# A nanobody against a glutaredoxin: changes at the interface

The binder covers a patch of helix and strand on the target, a glutaredoxin from a Candidatus Fermentithermobacillaceae bacterium. The patch mixes hydrophobic side chains, acidic residues and accessible backbone.

Target sequence: MARIEITIMGSRKIKHRTGCCGSRTQEEVILGYIPSLYRRFGQRRISCRYLDIDDPGAQDYPEVVDAVRRKEISLPVALREGKVIFHGQGTLFKLPDYIQQELEAAGDAGLRTPPQSRREQGRGSE

Starting nanobody: QVQLQESGGGLVQAGGSLRLSCAASGRTSLLLSMGWFRQAPGKEREFVTAIDLVFGSTNYADSVKGRFTISRDNAKNTAYLQMNSLKPEDTAVYYCAGNTDNSSNLRNPPKYWGQGTQVTVSS

The two are predicted to dock like this:
Amino acid sequence: MARIEITIMGSRKIKHRTGCCGSRTQEEVILGYIPSLYRRFGQRRISCRYLDIDDPGAQDYPEVVDAVRRKEISLPVALREGKVIFHGQGTLFKLPDYIQQELEAAGDAGLRTPPQSRREQGRGSE
Amino acid sequence: QVQLQESGGGLVQAGGSLRLSCAASGRTSLLLSMGWFRQAPGKEREFVTAIDLVFGSTNYADSVKGRFTISRDNAKNTAYLQMNSLKPEDTAVYYCAGNTDNSSNLRNPPKYWGQGTQVTVSS
């Protein structure tokens, strides 16, 4: 099974207050969050990257950038296979359940493991 | 924008079955929910069912629970409505609908609408 590849689009220009006197950029929040996904799911099953809306790579998603600029959707935006899966407040919190669902669906759909000489049945997974 | 095109409508006897399709095209990368509304002659358009395209969770109007099933094929950008045990009261124009917000499951007004397909259930 191919790894689940997630791109999280955000902006280093967006600032969030932390406590009474501190702040973090949206970039910092997202980059700080990504390790928790790797701890839960592992790098064999997922790949997760940050993409800033102002970086040249954002041009690979012109429909998404345009929708954000028009305020049709809001940052942060989670993307998989070129499609929006979540946007706006709460996007990061929804990712673990989404990834879990996709890993289970791939296991159910594929139910075969790679061929193994000792096993009489295959269970594709993922 | 997103264009929605329904197909599969027609005439069917009471107790029969029919399957509607709704193909989405255009800027489908933003589409997070799809569903169906219907409008009978002289009545207001009413919610039938919706599906969250990300999680696959579904909602149904009480009048169709147990008889109708919504599903999707994300690779084809298509939603399906399987209608079983059809009744004359199900006669209506069925509209595909879609939105960029999956949290509402189409309970907020949909942004995108198809042109509708007629379903007629004869007694």

Residues are numbered sequentially along each chain. At the start, CDR1 meets the target's helix at E63, V64, D66 and A67, and its strand at V84 and I85. CDR2 lies against target I85, F86, D97, Y98 and Q101, while CDR3 reaches H87.

All structures and outcomes here are unverified computational predictions, not measurements. Each trial is made on the running best and compared with it.

## CDR1 and CDR3 along the helix and strand

Q: Is the R27H variant worth synthesizing, judging by predicted affinity?

A: No, it is predicted to bind more weakly. Binder R27 forms a salt bridge with target D66, rests against E63 and hydrogen-bonds to its backbone, though it lies near the like-charged R70. The histidine variant cannot be placed reliably. Shorter and mostly neutral, histidine plausibly lacks the reach and charge these acids suit.

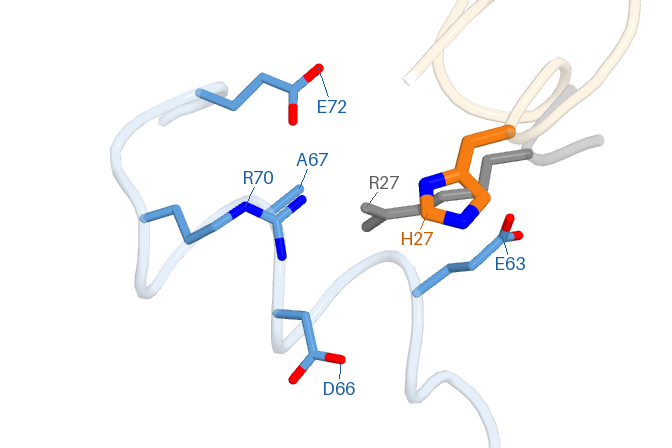
R27H beside target E63, D66 and R70, with the old side chain gray, the new one orange and target residues blue. Here and below, any dashes link polar atoms that lie close in one sampled model; a bond that most other predictions lack is treated as absent in the text.

Q: What does D101E+N102H do to modelled affinity?

A: It is predicted to raise it, and both changes join the running best. Binder D101 has no consistent contact, and E101 only grazes target H87. Binder N102 brushes target I85, F86 and K94, whereas H102 hydrogen-bonds to the I85 backbone and sits against F86. A polar ring suits both roles, but the pose also shifts, and this trial cannot separate the changes.

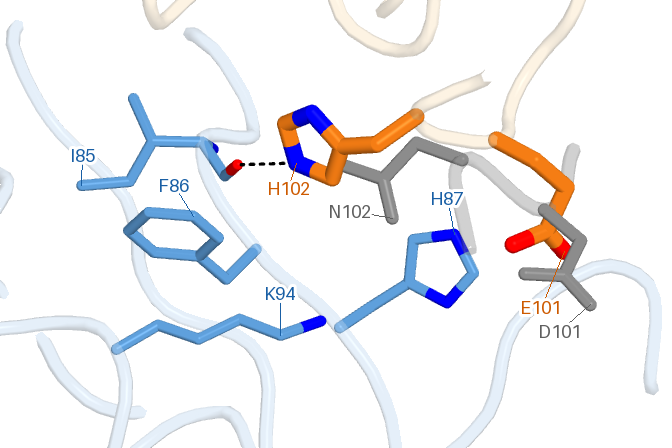
D101E+N102H with target I85, F86, H87 and K94.

Q: What happens to predicted binding in the S29R variant?

A: It likely falls sharply. Binder S29 hydrogen-bonds to target E63 and pairs backbone to backbone with V84. With arginine, no dependable pose emerges, so the cause is unclear.

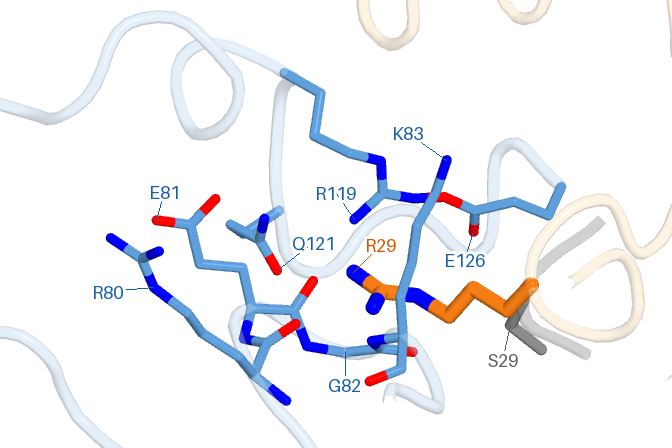
S29R laid onto the earlier design's pose, near target E81, G82 and K83.

## The CDR1 and CDR2 contacts

Q: Is G26A+V54Y expected to reduce affinity?

A: Yes, predicted affinity drops greatly. Binder G26 has no stable contact, while V54 nestles against target I85 and Y98 and makes a backbone hydrogen bond to Q101. The variant's placement is uncertain. Tyrosine may crowd that spot, or alanine may restrict CDR1; neither is tested alone.

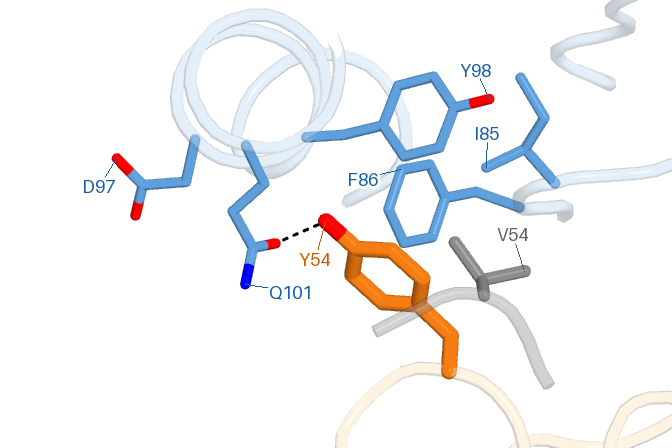
V54Y with target I85, F86, Y98 and Q101.

Q: Is F55I worth making if the goal is higher predicted affinity?

A: Likely yes, and it is carried forward. Binder F55 leans on target F86, Y98 and Q101. I55 gives up that packing and makes a backbone hydrogen bond to Q101, while binder V54 loses its own. The contacts do not explain the gain, but the ring appears dispensable.

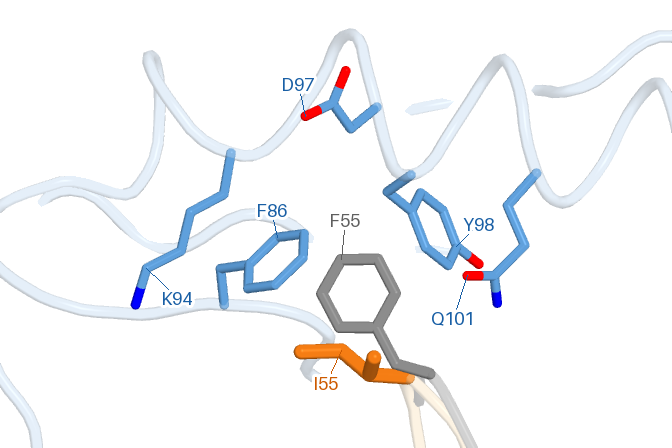
F55I with target F86, Y98 and Q101.

Q: What does S29N do to computed affinity?

A: It is predicted to lower it greatly. Binder S29 bonds to target E63 and the V84 backbone, but the asparagine variant finds no settled position. Being able to form hydrogen bonds is apparently not enough here.

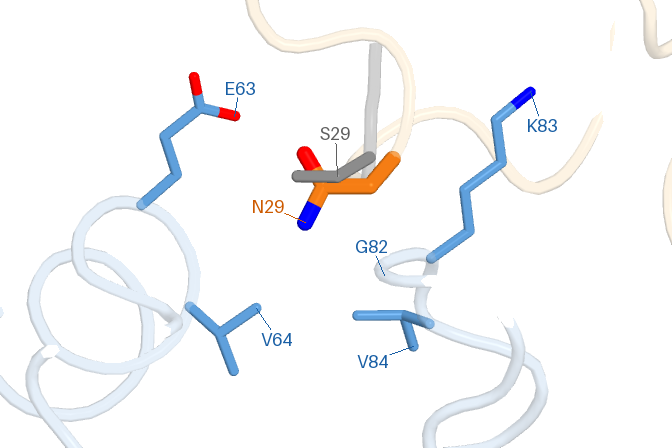
S29N laid onto the earlier design's pose, near target E63, K83 and V84.

## Around the target's E72–I73 loop and the neighboring helix

Q: What happens to modelled binding with T100L?

A: It likely goes up, and L100 enters the running best. Like threonine, the binder's leucine makes a backbone hydrogen bond to target H87, but it also reaches I73, a natural partner for a hydrophobic side chain. Elsewhere, binder R27 and K111 gain salt bridges with target E72, and binder S29 settles against target K83, so the benefit may be distributed.

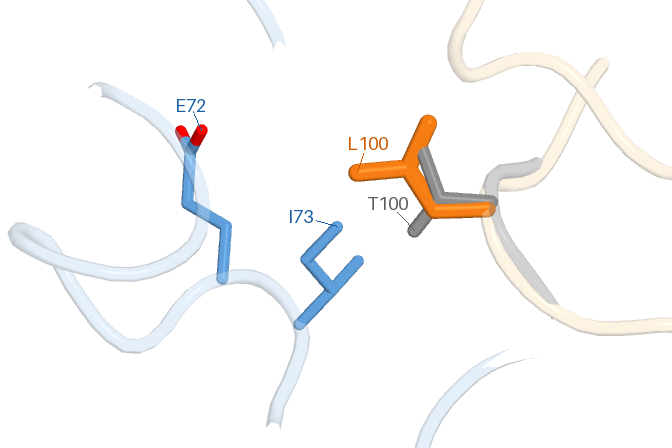
T100L with target E72 and I73.

Q: Does L30V+L100S reduce predicted affinity?

A: Yes, it seems to decrease it greatly. Binder L30 covers target V64 and A67, and binder L100 meets I73 and bonds to H87. The variant has no trustworthy pose. Both changes shrink hydrophobic side chains and may leave gaps, but their effects cannot be separated.

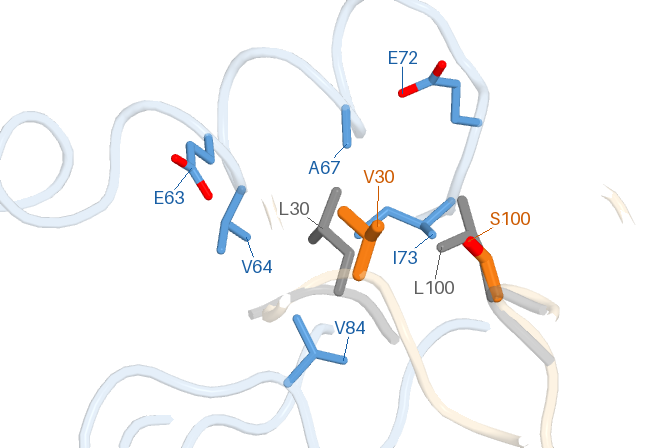
L30V+L100S laid onto the earlier design's pose, near target V64, A67 and I73.

Q: Is L30W worth synthesizing, going by computed affinity?

A: No, it is expected to bind far more weakly. Leucine fits against target V64 and A67, whereas the tryptophan variant cannot be placed with confidence. Its double ring may be too bulky for this part of the helix.

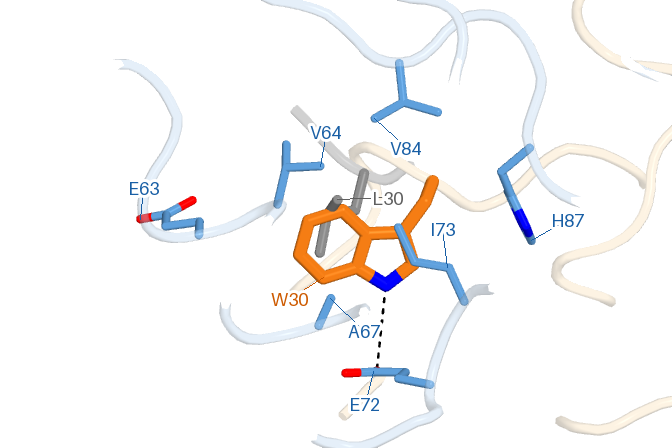
L30W with target V64, A67, I73 and V84.

Q: What does L30F do to modelled affinity?

A: It is expected to lower it steeply. Leucine's contacts with target V64 and A67 again give way to an uncertain pose. Even a single ring fares poorly, suggesting that shape matters as well as hydrophobicity.

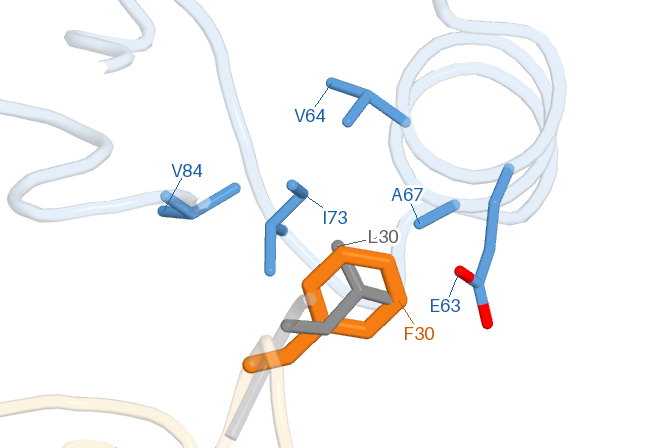
L30F with target V64, A67 and I73.

## CDR1 between target E63 and K83

Q: What happens to predicted binding in the S29K variant?

A: It likely stays put, so serine remains. Binder K29 keeps the contact with target K83 and the backbone pairing with V84, but loses the hydrogen bond to E63 and forms no salt bridge. That bond thus seems nonessential. Arginine was tried on an earlier design, so the two basic residues are not directly comparable.

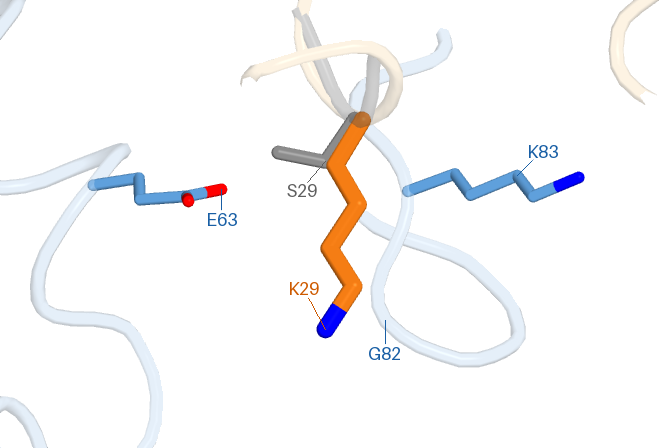
S29K with target E63, G82 and K83.

Q: Is S29M expected to reduce affinity?

A: No, predicted affinity increases, and M29 is kept. Methionine replaces serine's hydrogen bond to target E63 with packing against it, retaining the K83 contact and V84 backbone pairing. Its flexible, uncharged chain plausibly suits the carbon stems of E63 and K83. The predicted gain comes despite binder K111 losing its salt bridge with target E72.

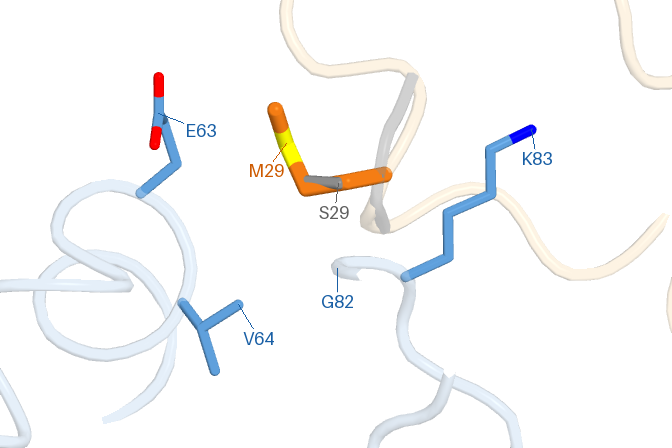
S29M with target E63, V64, G82 and K83.

## The helix face and the strand from V84 to H87

Q: Is R27Y+L30P worth making if the aim is higher predicted affinity?

A: No, its modelled binding is much weaker. Binder R27 bridges target D66 and E72 and bonds to the E63 backbone, while binder L30 lies on V64 and A67. The variant yields no reliable complex. Tyrosine removes the charge and proline constrains the loop; either or both could be responsible.

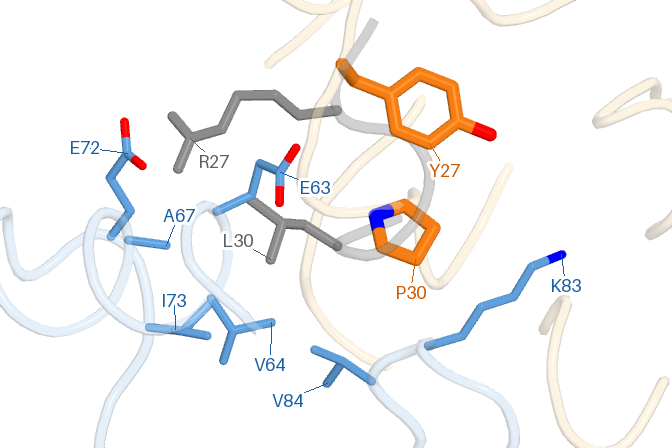
R27Y+L30P laid onto the earlier design's pose, near target E63, V64, A67 and E72.

Q: What is L32F+L100F expected to do to affinity?

A: It lowers predicted affinity sharply. Binder L32 rests on target V84 and I85, and binder L100 contacts I73 and H87. With both phenylalanines, the pose is in doubt. Crowding is plausible, though it cannot be assigned to either ring.

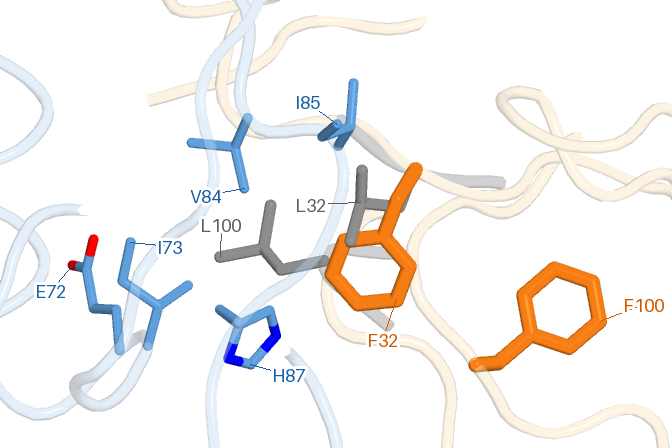
L32F+L100F with target I73, V84, I85 and H87.

Q: What happens to computed binding with E101D?

A: It likely holds steady, and binder E101 stays. Either acid only skims target H87. Since this reversal makes little difference, the earlier gain from D101E+N102H probably comes from H102.

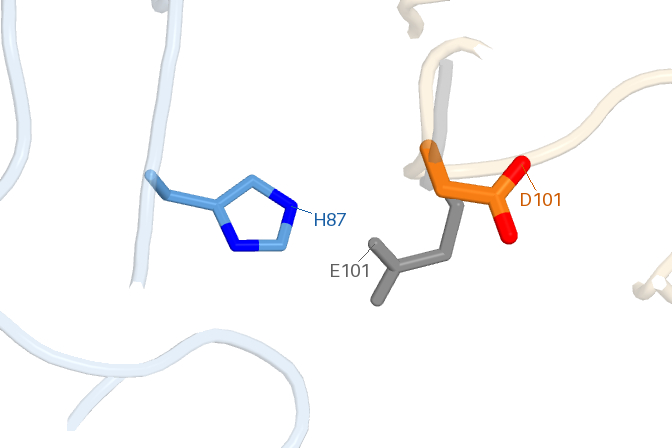
E101D beside target H87.

## What this target wants from a binder

The best design carries S29M+F55I+T100L+D101E+N102H. It has a confidently modelled interface and is predicted to bind far better than the start.

Final sequence: QVQLQESGGGLVQAGGSLRLSCAASGRTMLLLSMGWFRQAPGKEREFVTAIDLVIGSTNYADSVKGRFTISRDNAKNTAYLQMNSLKPEDTAVYYCAGNLEHSSNLRNPPKYWGQGTQVTVSS

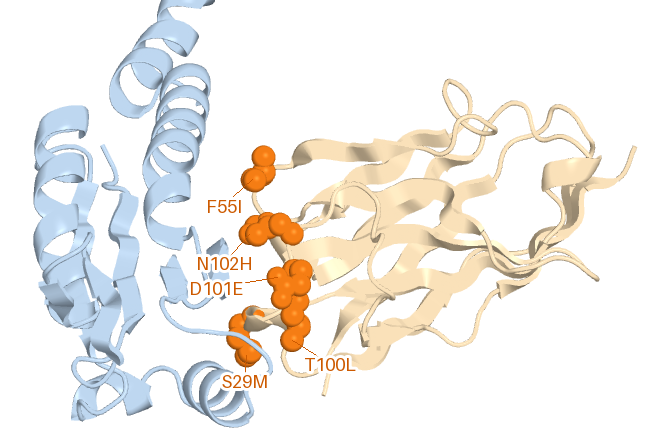
The final complex, with the target pale blue, the binder pale orange and side chains that differ from the start as orange spheres.

The predictions favor medium-sized, nonaromatic hydrophobic side chains on the binder: L30 on target V64 and A67, L32 on V84 and I85, V54 on I85 and Y98, and L100 on I73. Flexible M29 suits the space between target E63 and K83, and isoleucine is preferred to phenylalanine at binder position 55.

They also favor binder R27 facing target D66 and E72, and binder H102 against the I85 backbone and F86. Backbone hydrogen bonds tie binder positions 29, 55 and 100 to target V84, Q101 and H87, respectively. Either acid serves at binder position 101.

The predictions argue against aromatic rings at binder position 30, histidine at 27, and arginine or asparagine at 29. Tyrosine at 27 or 54, phenylalanine at 32 or 100, valine or proline at 30, serine at 100 and alanine at 26 also appear in poor variants, but these are tested only in pairs and remain suspects.